Substitutions in a minibinder against a Streptococcus cytosolic protein

The target is a cytosolic protein from Streptococcus, or possibly one domain of it: MVTGLDDAGRQGIDGVYYNPNGHPPYIISEAKYNKAKLGNTLSDGKQMSERWIDRRLENAVGEERIAAIQDAMEFGDVQSHLFNIKQDGRIIVNQLDEMAKKMK

The starting design is a helical minibinder of 80 residues: SRFREAVRKAARRISPRALRLFGIDPEEFRAALNRASSDREYKRFAKGMGMIIYFLRSEAPRNPDLARAFGENFNRFLRQ

Folding the sequences together gives this model.
């Protein structure tokens, strides 16, 4: 899944997954406890929004991968997912749109 | 912490069969989680488990290349 993508816990994005021969080819994920929300930043918008991701993506994936992933973002080939981990261990999965709002 | 406890509970909810679909050894999975000592490590477990659940609902049962690729990545994480 994640082939050479950042999972070292760099500040910001630390969960980029590559989905070979599947759809979408790239997945960015975030996990939050219970009902915790994605935070708003002063300069880059909401955490996990397209603007927030654009500002952090190269650091997360490196110079050799950034162009392909940015191209994928323009064609809708990158999905963002939020995982809320409930107190009882259930994981609630939601896809996020470009404004980091939960999609139906 | 409440987050770490929630992550441990989530790990117990994932069946051994689901883990094996991805080529993840259930005993190795539990051992690695028992060794985890930071919120960053627990968050990575949470993200990995979220991806397992997402892929089980979507492609993994019909896409062995995806299951293998994700499982290999997850196993590298477990062995850090």
């Amino acid at each position: 899944m994640v082939t050479g993508l950042d999972d070292a816990g760099r500040q910001g994005i630390d969960g980029v997954y590559y989905n070979p021969n599947g759809h979408p080819p790239y997945i960015i994920s975030e996990a939050k406890y219970n009902k915790a929300k994605l935070g708003n930043t002063l300069s880059d918008g909401k955490q996990m929004s397209e603007r927030w991701i654009d500002r952090r993506l190269e650091n997360a994936v490196g110079e050799e991968r950034i162009a392909a992933i940015q191209d994928a973002m323009e064609f809708g080939d990158v999905q963002s997912h939020l995982f809320n981990i409930k107190q009882d261990g259930r994981i609630i999965v939601n896809q996020l749109d470009e404004m980091a709002k939960k999609m139906k | 912490s409440r987050f770490r406890e929630a992550v441990r509970k989530a790990a117990r909810r994932i069946s051994p069969r689901a883990l094996r679909l991805f080529g993840i050894d259930p005993e190795e999975f539990r051992a690695a989680l028992n060794r985890a000592s930071s919120d960053r490590e627990y968050k990575r477990f949470a993200k990995g488990m979220g991806m397992i659940i997402y892929f089980l609902r979507s492609e993994a049962p019909r896409n062995p290349d995806l299951a293998r690729a994700f499982g290999e990545n997850f196993n590298r994480f477990l062995r850090q």

The site is a set of target strands with their neighbouring loops. Binder helix 4 lies across target Tyr17, Ile27, Phe83, Ile85 and Ile91 and reaches the acidic Asp14 and Glu30. Helix 1 meets target Tyr33 and the stretch from Gln87 to Ile91, while helix 5 sits by target Met1, Tyr17 and Asn19. All structures and binding outcomes here are predicted, not measured. Each round alters the reference, meaning the best design so far, and its substitutions are carried forward only if they improve on it.

Round 1. Could p.Met51Gly with p.Asn73Ala cost the binder some of its grip on the target?

Prediction: Yes, the grip loosens. Binder Met51, on helix 4, rests against target Tyr17, Ile27 and Phe83, whereas glycine only grazes Phe83. On helix 5, Ala73 gives up faint contacts with target Met1 and Tyr17. Uncovering the hydrophobic patch is the likelier cause, though the two changes are not separated.

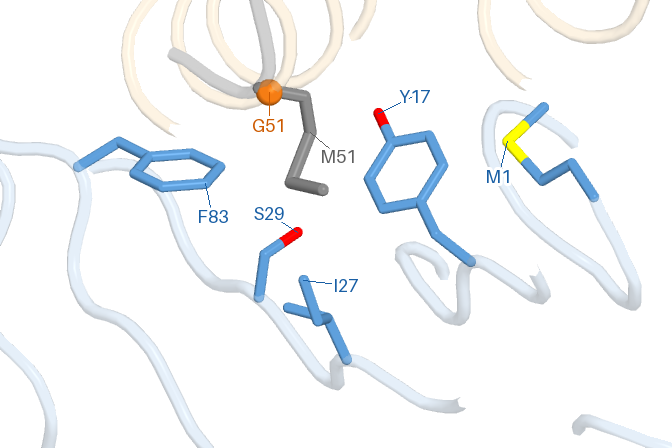
Binder p.Met51Gly, with the old side chain in gray, the new residue in orange, and target residues including Tyr17, Ile27 and Phe83 in blue. Here and below, any dashes link polar atoms that lie close in one sampled model; the text follows the consensus of the predictions, so the two can differ.

Round 2. Is it true that p.Glu59Gln would leave binding unaffected?

Prediction: Yes, essentially unaffected. This binder loop residue hydrogen-bonds to the backbone of target His23 as either acid or amide, so its charge seems dispensable.

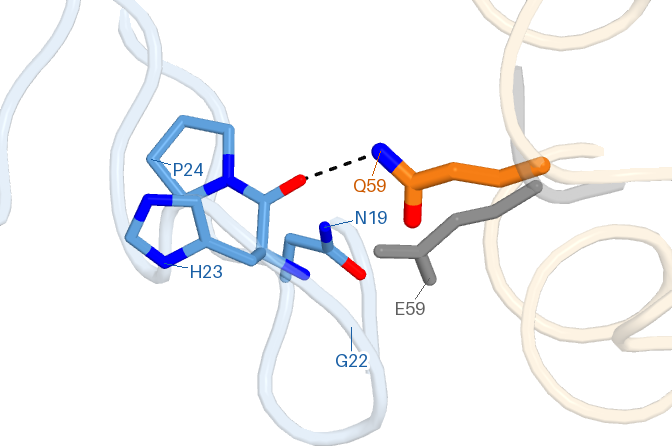
Binder p.Glu59Gln beside target Asn19, Gly22, His23 and Pro24.

Round 3. Does the p.Asp65Ala variant lose affinity for the target?

Prediction: No, affinity is preserved. Binder Asp65, on helix 5, only brushes target Asn21, and alanine does the same. The carboxylate apparently contributes little from this spot on the rim.

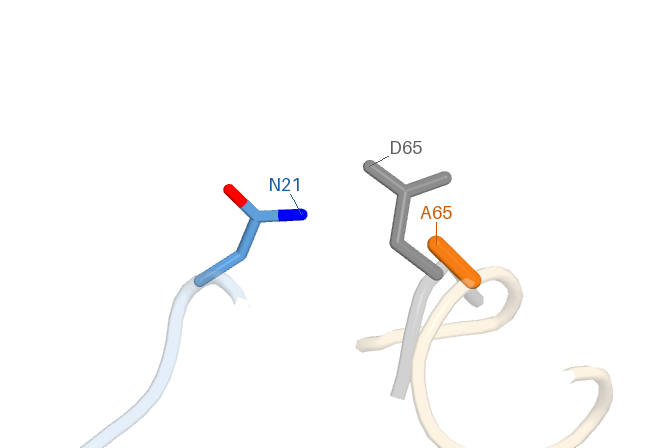
Binder p.Asp65Ala beside target Asn21.

Round 4. Should p.Ala6Phe be taken into affinity maturation?

Prediction: No; it seems to undermine binding severely. Binder Ala6, on helix 1, sits against target Tyr33. Phenylalanine also reaches target Asn34, Ile85, Lys86 and Gln87, but binder Arg2 leaves Tyr33, and binder Arg13 loses its salt bridge and hydrogen bond to target Asp88. The ring probably touches more of the target while wedging the helix out of place.

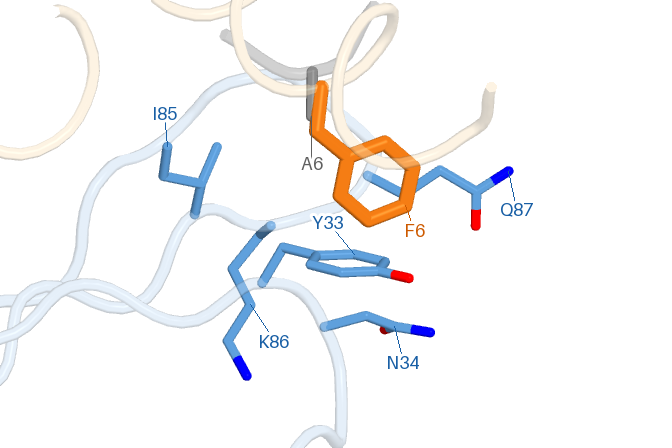
Binder p.Ala6Phe among target Tyr33, Asn34, Ile85, Lys86 and Gln87.

Round 5. Would the p.Phe70Ile variant bind less well than the reference?

Prediction: No, about as well. Binder Phe70, on helix 5, touches target Met1 and Tyr17, and isoleucine keeps only Tyr17. Binder Asn63 and Asp65 gain hydrogen bonds to target Asn19 and Asn21, respectively. A smaller hydrophobic side chain appears sufficient.

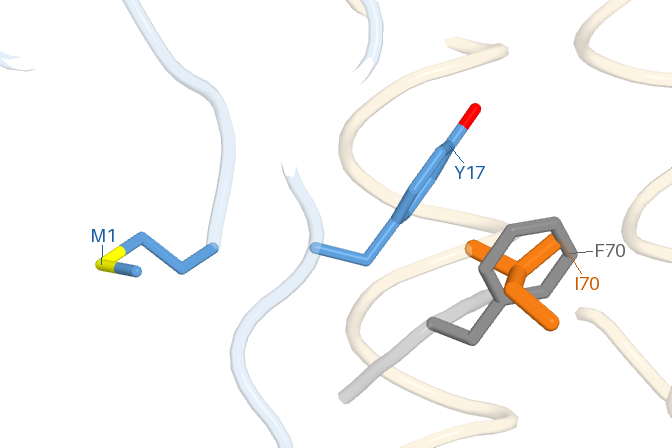
Binder p.Phe70Ile with target Met1 and Tyr17.

Round 6. Is it worth pairing p.Lys43Val with p.Lys47Arg?

Prediction: Not for binding; no change is expected. On helix 4, Val43 gives up a salt bridge to target Glu30 but also removes a positive charge from beside target Lys32. Binder Arg47 keeps the bridge to target Asp14 and trades Glu30 for contact with Tyr17 and Ser29. The gains and losses may cancel.

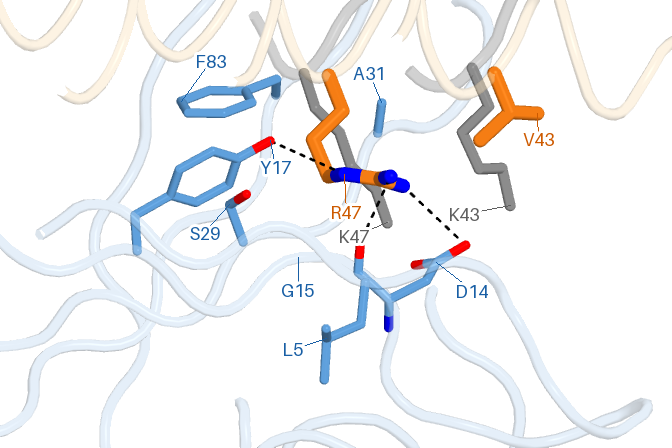
Binder p.Lys43Val and p.Lys47Arg near target Asp14, Tyr17, Ser29 and Ala31.

Round 7. Could p.Glu59Gln with p.Ala69Asp weaken the binder's grip?

Prediction: No, the grip tightens, and this variant becomes the reference. Binder Ala69, on helix 5, hardly reaches target Met1, but aspartate forms a hydrogen bond to target Asn21. Binder Gln59 keeps its bond to the target His23 backbone and now leans on that residue, while binder Asn63 bonds to the Asn21 backbone. Since p.Glu59Gln alone is neutral, the gain probably comes from Asp69 securing this polar target loop, alone or together with Gln59.

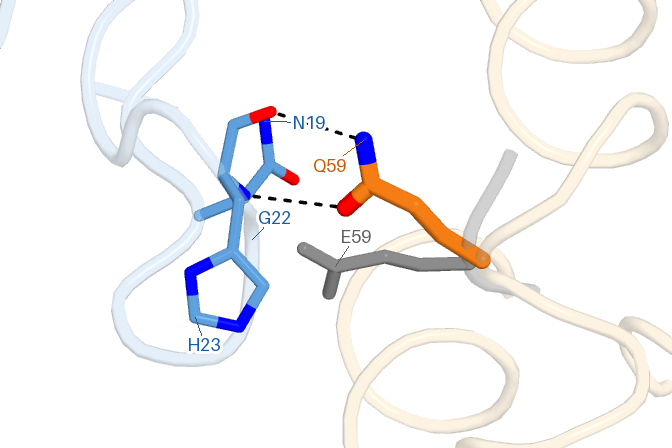
Binder p.Glu59Gln with target Asn19, Gly22 and His23.

Round 8. Is it true that p.Arg2Tyr with p.Phe77Trp would leave binding unaffected?

Prediction: No, binding would drop sharply. On helix 1, Tyr2 lies against target Tyr33 as arginine does. On helix 5, Phe77 rests on target Leu5, but the larger tryptophan only skims Asp6. Binder Gln59, Asn63 and Leu66 also lose contacts with target His23 or Asn21. Tryptophan may unsettle helix 5, but neither substitution can be blamed alone.

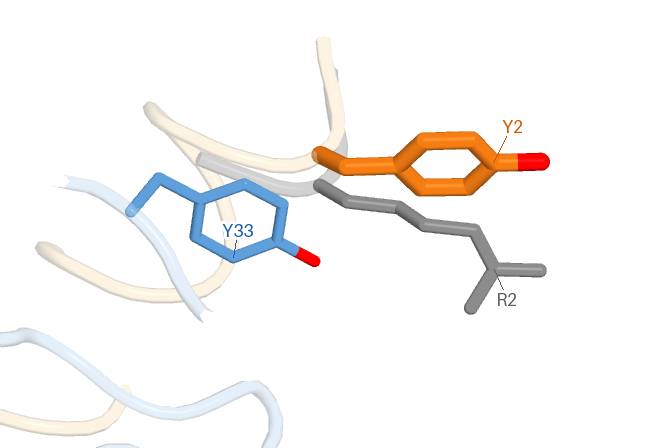
Binder p.Arg2Tyr beside target Tyr33.

Round 9. Does the variant with p.Lys47Ser and p.Gly50Leu lose affinity?

Prediction: Yes, a great deal of affinity is lost. Binder Ser47 swaps salt bridges to target Asp14 and Glu30 for hydrogen bonds to Tyr17 and Ser29. One turn along helix 4, Gly50 lightly touches target Phe83, Ile91 and Val93, whereas leucine presses on Phe83, Ile85 and Ile91. Binder Ala46 loses target Ile85 and binder Tyr54 loses target Val93, suggesting that leucine props up the helix, though serine may share the responsibility.

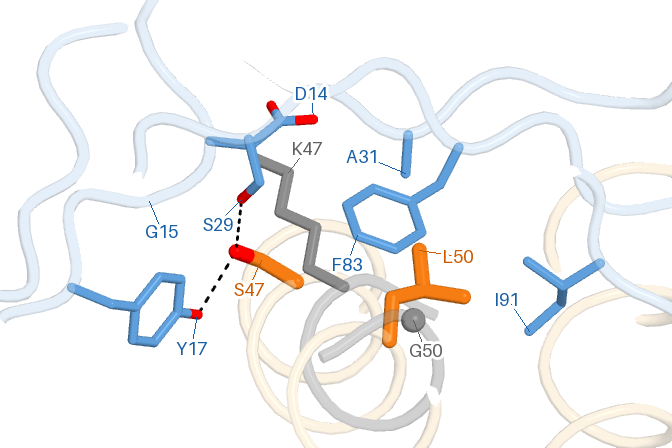
Binder p.Lys47Ser and p.Gly50Leu near target Asp14, Tyr17, Ser29, Phe83 and Ile91.

Round 10. Should p.Ala6Leu go forward into affinity maturation?

Prediction: No; it seems to damage binding badly. Leucine touches target Tyr33 and Gln87, as alanine does in this reference. Yet binder Arg2 again leaves Tyr33, binder Arg13 loses its hydrogen bond to target Asp88, and binder Ala46 parts from target Ile85. With both an aromatic and an aliphatic replacement faring poorly, size is the likely problem.

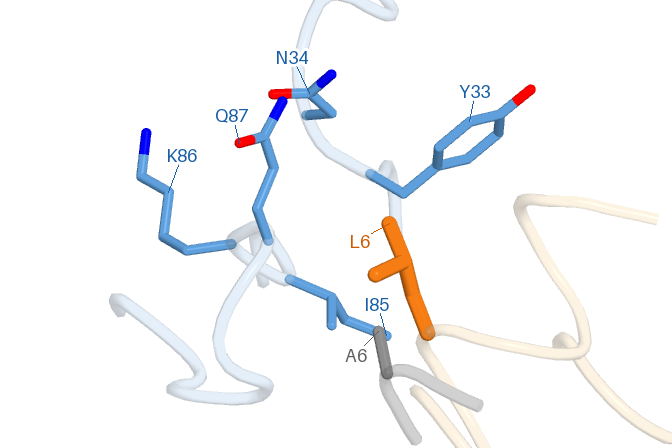
Binder p.Ala6Leu near target Tyr33, Ile85 and Gln87.

Round 11. Would the p.Lys47Asn variant bind less well than the reference?

Prediction: No, it would bind better, and it becomes the reference. Binder Lys47 forms salt bridges with target Asp14 and Glu30, while asparagine hydrogen-bonds to Asp14 and Ser29. Binder Lys43 now pairs with Asp14 as well as Glu30, so both target acids keep a partner. A compact amide may suit this polar spot better than a second lysine. Binder Arg13 loses its hydrogen bond to target Asp88 here too, so that loss alone is unlikely to explain the position 6 results.

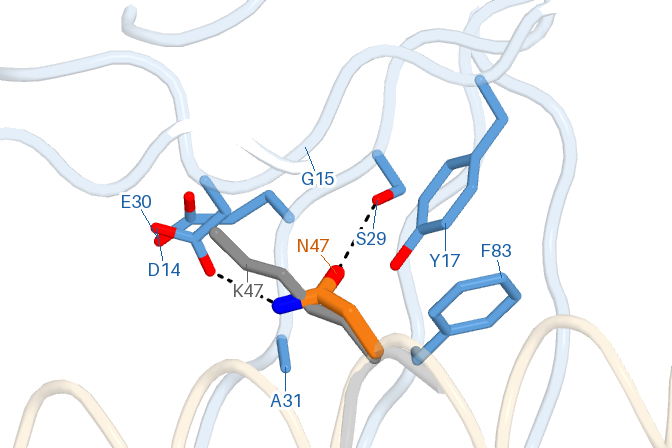
Binder p.Lys47Asn near target Asp14, Tyr17, Ser29 and Glu30.

Round 12. What about p.Lys9Arg with p.Gly48His: are they worth making?

Prediction: Not for binding, which is expected to hold steady. On helix 1, Arg9 keeps lysine's hydrogen bond to the target Gln87 backbone and its contact with Asp88. On helix 4, Gly48 scarcely meets target Tyr17, while histidine hydrogen-bonds to it and lies against both it and target Met1. The contacts do not explain why these additions bring no benefit.

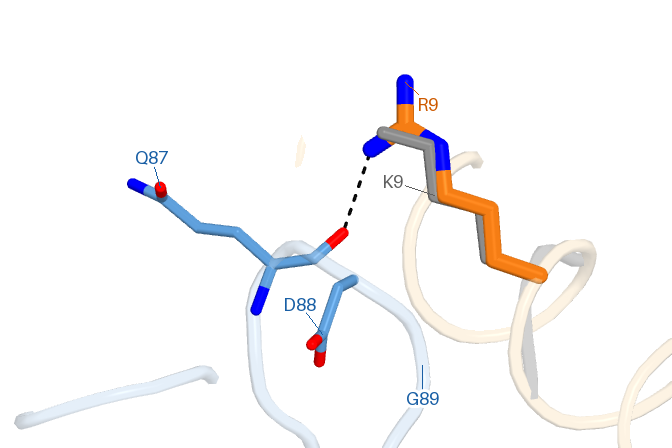
Binder p.Lys9Arg beside target Gln87, Asp88 and Gly89.

Round 13. Could p.Lys9Glu cost the binder some of its grip?

Prediction: No, the grip stays as before. Glutamate drops the hydrogen bond to target Gln87 and rests against Asp88 and Gly89. That a charge reversal is tolerated beside a target acid suggests that binder position 9 is fairly exposed to solvent.

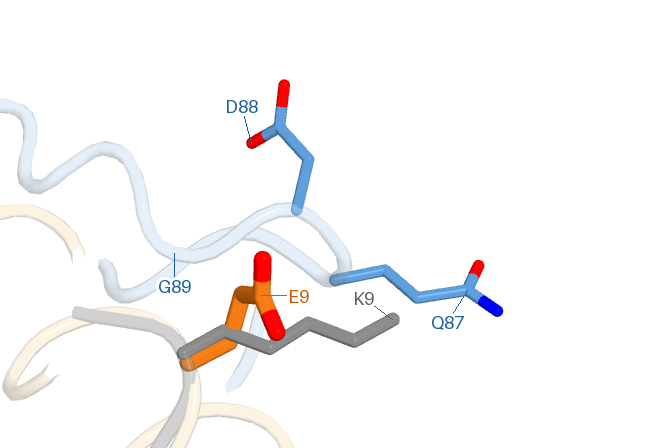
Binder p.Lys9Glu beside target Gln87, Asp88 and Gly89.

Round 14. Is it true that p.Phe3Ile with p.Ile53Gly would make no difference to binding?

Prediction: No, binding would drop. On helix 1, Ile3 preserves phenylalanine's contact with target Tyr33. On helix 4, Ile53 covers target Ile91, but glycine makes no lasting contact and also tends to destabilize helices. Position 53 is therefore the stronger suspect, though it is not changed alone. New bonds from binder Arg13 to target Asp88 do not make up the difference.

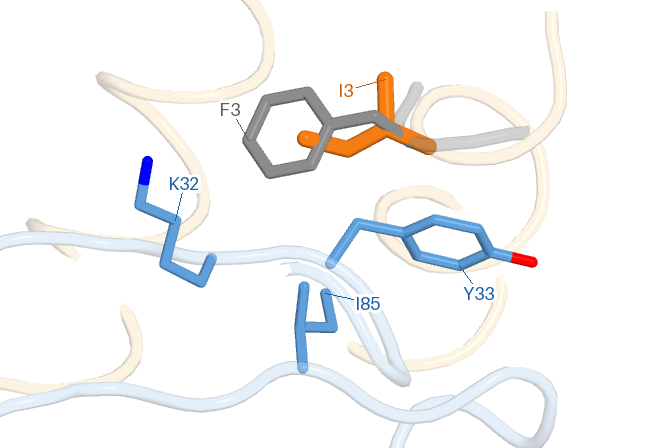
Binder p.Phe3Ile near target Lys32, Tyr33 and Ile85.

Round 15. Does the variant with p.Asn47Lys and p.Met51Ile lose affinity?

Prediction: Yes, and the loss is large. Binder Lys47 regains its salt bridges in place of asparagine's hydrogen bonds, and binder Lys43 lets go of target Asp14, undoing round 11. Binder Ile51 touches target Tyr17, Ile27 and Phe83 just as methionine does. The size of the drop hints that stiff, beta-branched isoleucine also fits this patch less well, although its contacts do not show it.

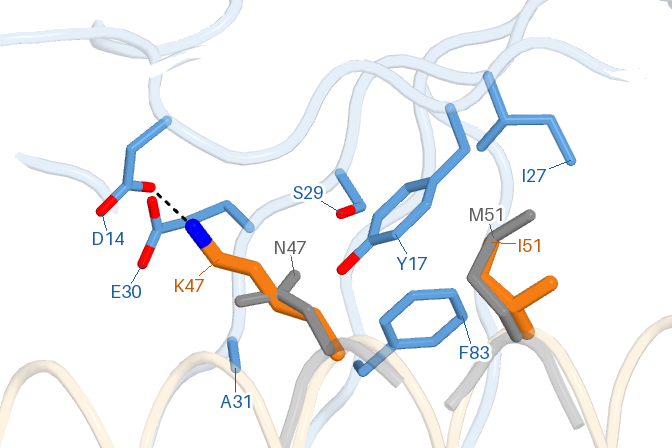
Binder p.Asn47Lys and p.Met51Ile near target Asp14, Tyr17, Ile27, Glu30 and Phe83.

Round 16. Should p.Lys9Arg with p.Ile53Leu be included in affinity maturation?

Prediction: Optional; binding seems unaffected, so the reference stays. Binder Arg9 again reproduces lysine's contacts with target Gln87 and Asp88, and binder Leu53 takes over isoleucine's contact with target Ile91. A similar hydrophobic volume appears to be enough at position 53.

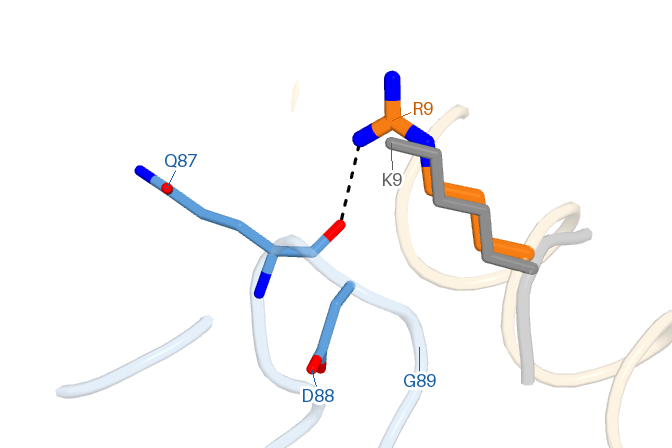
Binder p.Lys9Arg with target Gln87, Asp88 and Gly89.

Round 17. Would the p.Gly50Leu variant bind less well than the reference?

Prediction: Yes, far less well. Where glycine makes only glancing contact, leucine pushes against target Ala31, Phe83, Ile85 and Ile91. Binder Ala10 comes off Ile91 and binder Ala46 comes off Ile85. Having no side chain at position 50 probably lets the surrounding binder residues settle onto the target strands, and leucine could by itself account for the drop in round 9.

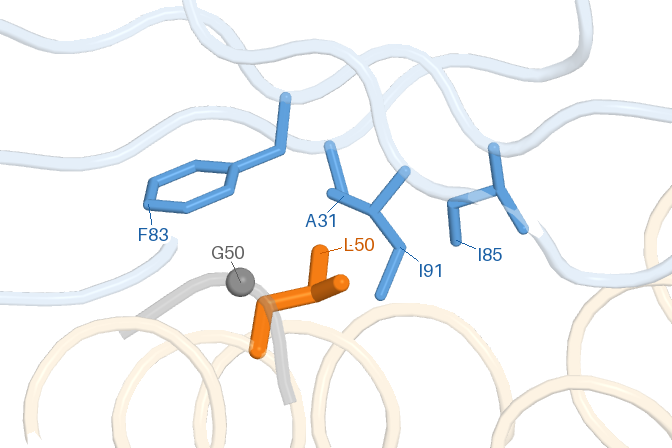
Binder p.Gly50Leu among target Ala31, Phe83, Ile85 and Ile91.

Round 18. Is p.Lys9Thr worth making?

Prediction: Not for binding; no change is expected. Threonine gives up the hydrogen bond to target Gln87 and touches Asp88 and Gly89, much as glutamate does. That bond again looks dispensable.

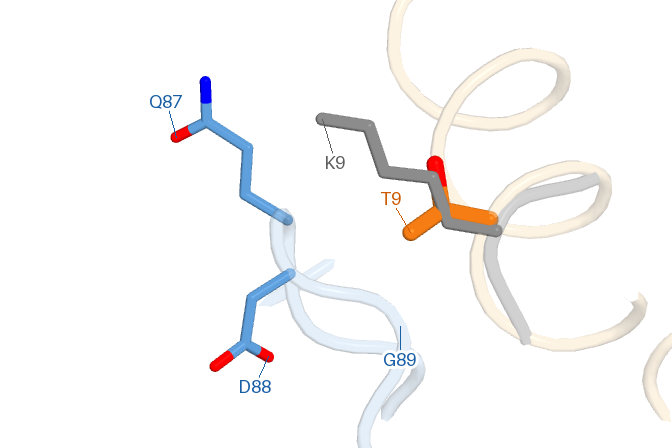
Binder p.Lys9Thr beside target Gln87, Asp88 and Gly89.

Round 19. Could p.Lys9Gln with p.Asn73Met cost the binder some of its grip?

Prediction: Yes, the grip loosens. Binder Gln9 stays against target Asp88 but loses the bond to Gln87. In the current reference, binder Asn73 touches target Val2 and hydrogen-bonds to its backbone. Methionine cannot make that bond and lies against target Met1 and Tyr17 instead. Given how tolerant position 9 is, the change at 73 is the likelier cause, though it is not isolated.

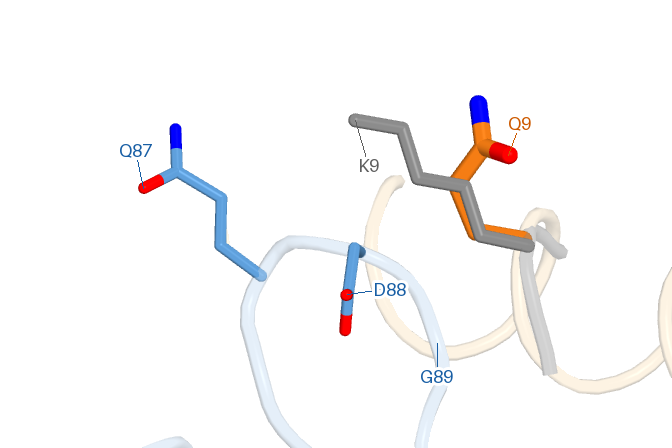
Binder p.Lys9Gln beside target Gln87, Asp88 and Gly89.

The best design is the round 11 reference, which carries p.Lys47Asn, p.Glu59Gln and p.Ala69Asp and is predicted to bind better than the start: SRFREAVRKAARRISPRALRLFGIDPEEFRAALNRASSDREYKRFANGMGMIIYFLRSQAPRNPDLARDFGENFNRFLRQ

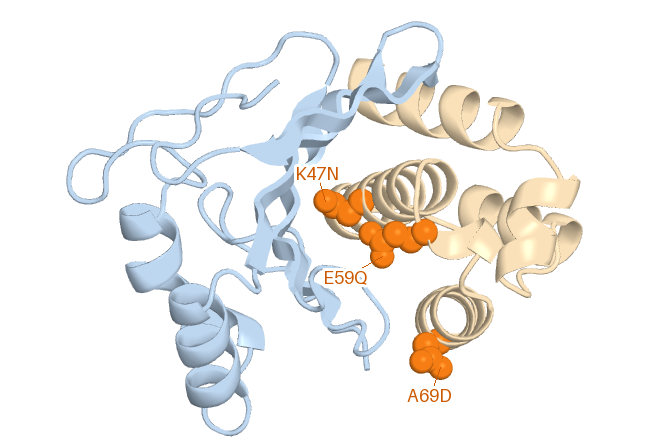
The whole final complex, with the target in pale blue, the binder in pale orange, and the side chains that differ from the start as orange spheres.

What does this target want from a binder? The predictions favor a close-fitting hydrophobic centre, with methionine at binder position 51 over target Tyr17, Ile27 and Phe83, and isoleucine or leucine at binder position 53 against target Ile91, although both preferences rest on paired substitutions. They also favor very small residues where the helices approach the target, namely binder Ala6 and Gly50.

Around that centre, the predictions favor short polar side chains that form hydrogen bonds. Binder Asn47 serves target Asp14 and Ser29, with binder Lys43 balancing the nearby acids. Binder Asp69, accompanied by Gln59, engages the target loop at Asn21 and His23, and binder Asn73 probably helps at target Val2. Binder positions 9, 65 and 70 leave some room for choice.

The changes to avoid are added bulk at binder positions 6 and 50, glycine in place of the hydrophobic side chains at 51 and 53, and the pairing of p.Arg2Tyr with p.Phe77Trp. In these models, a side chain that touches more of the target can still weaken binding, apparently by displacing its neighbours.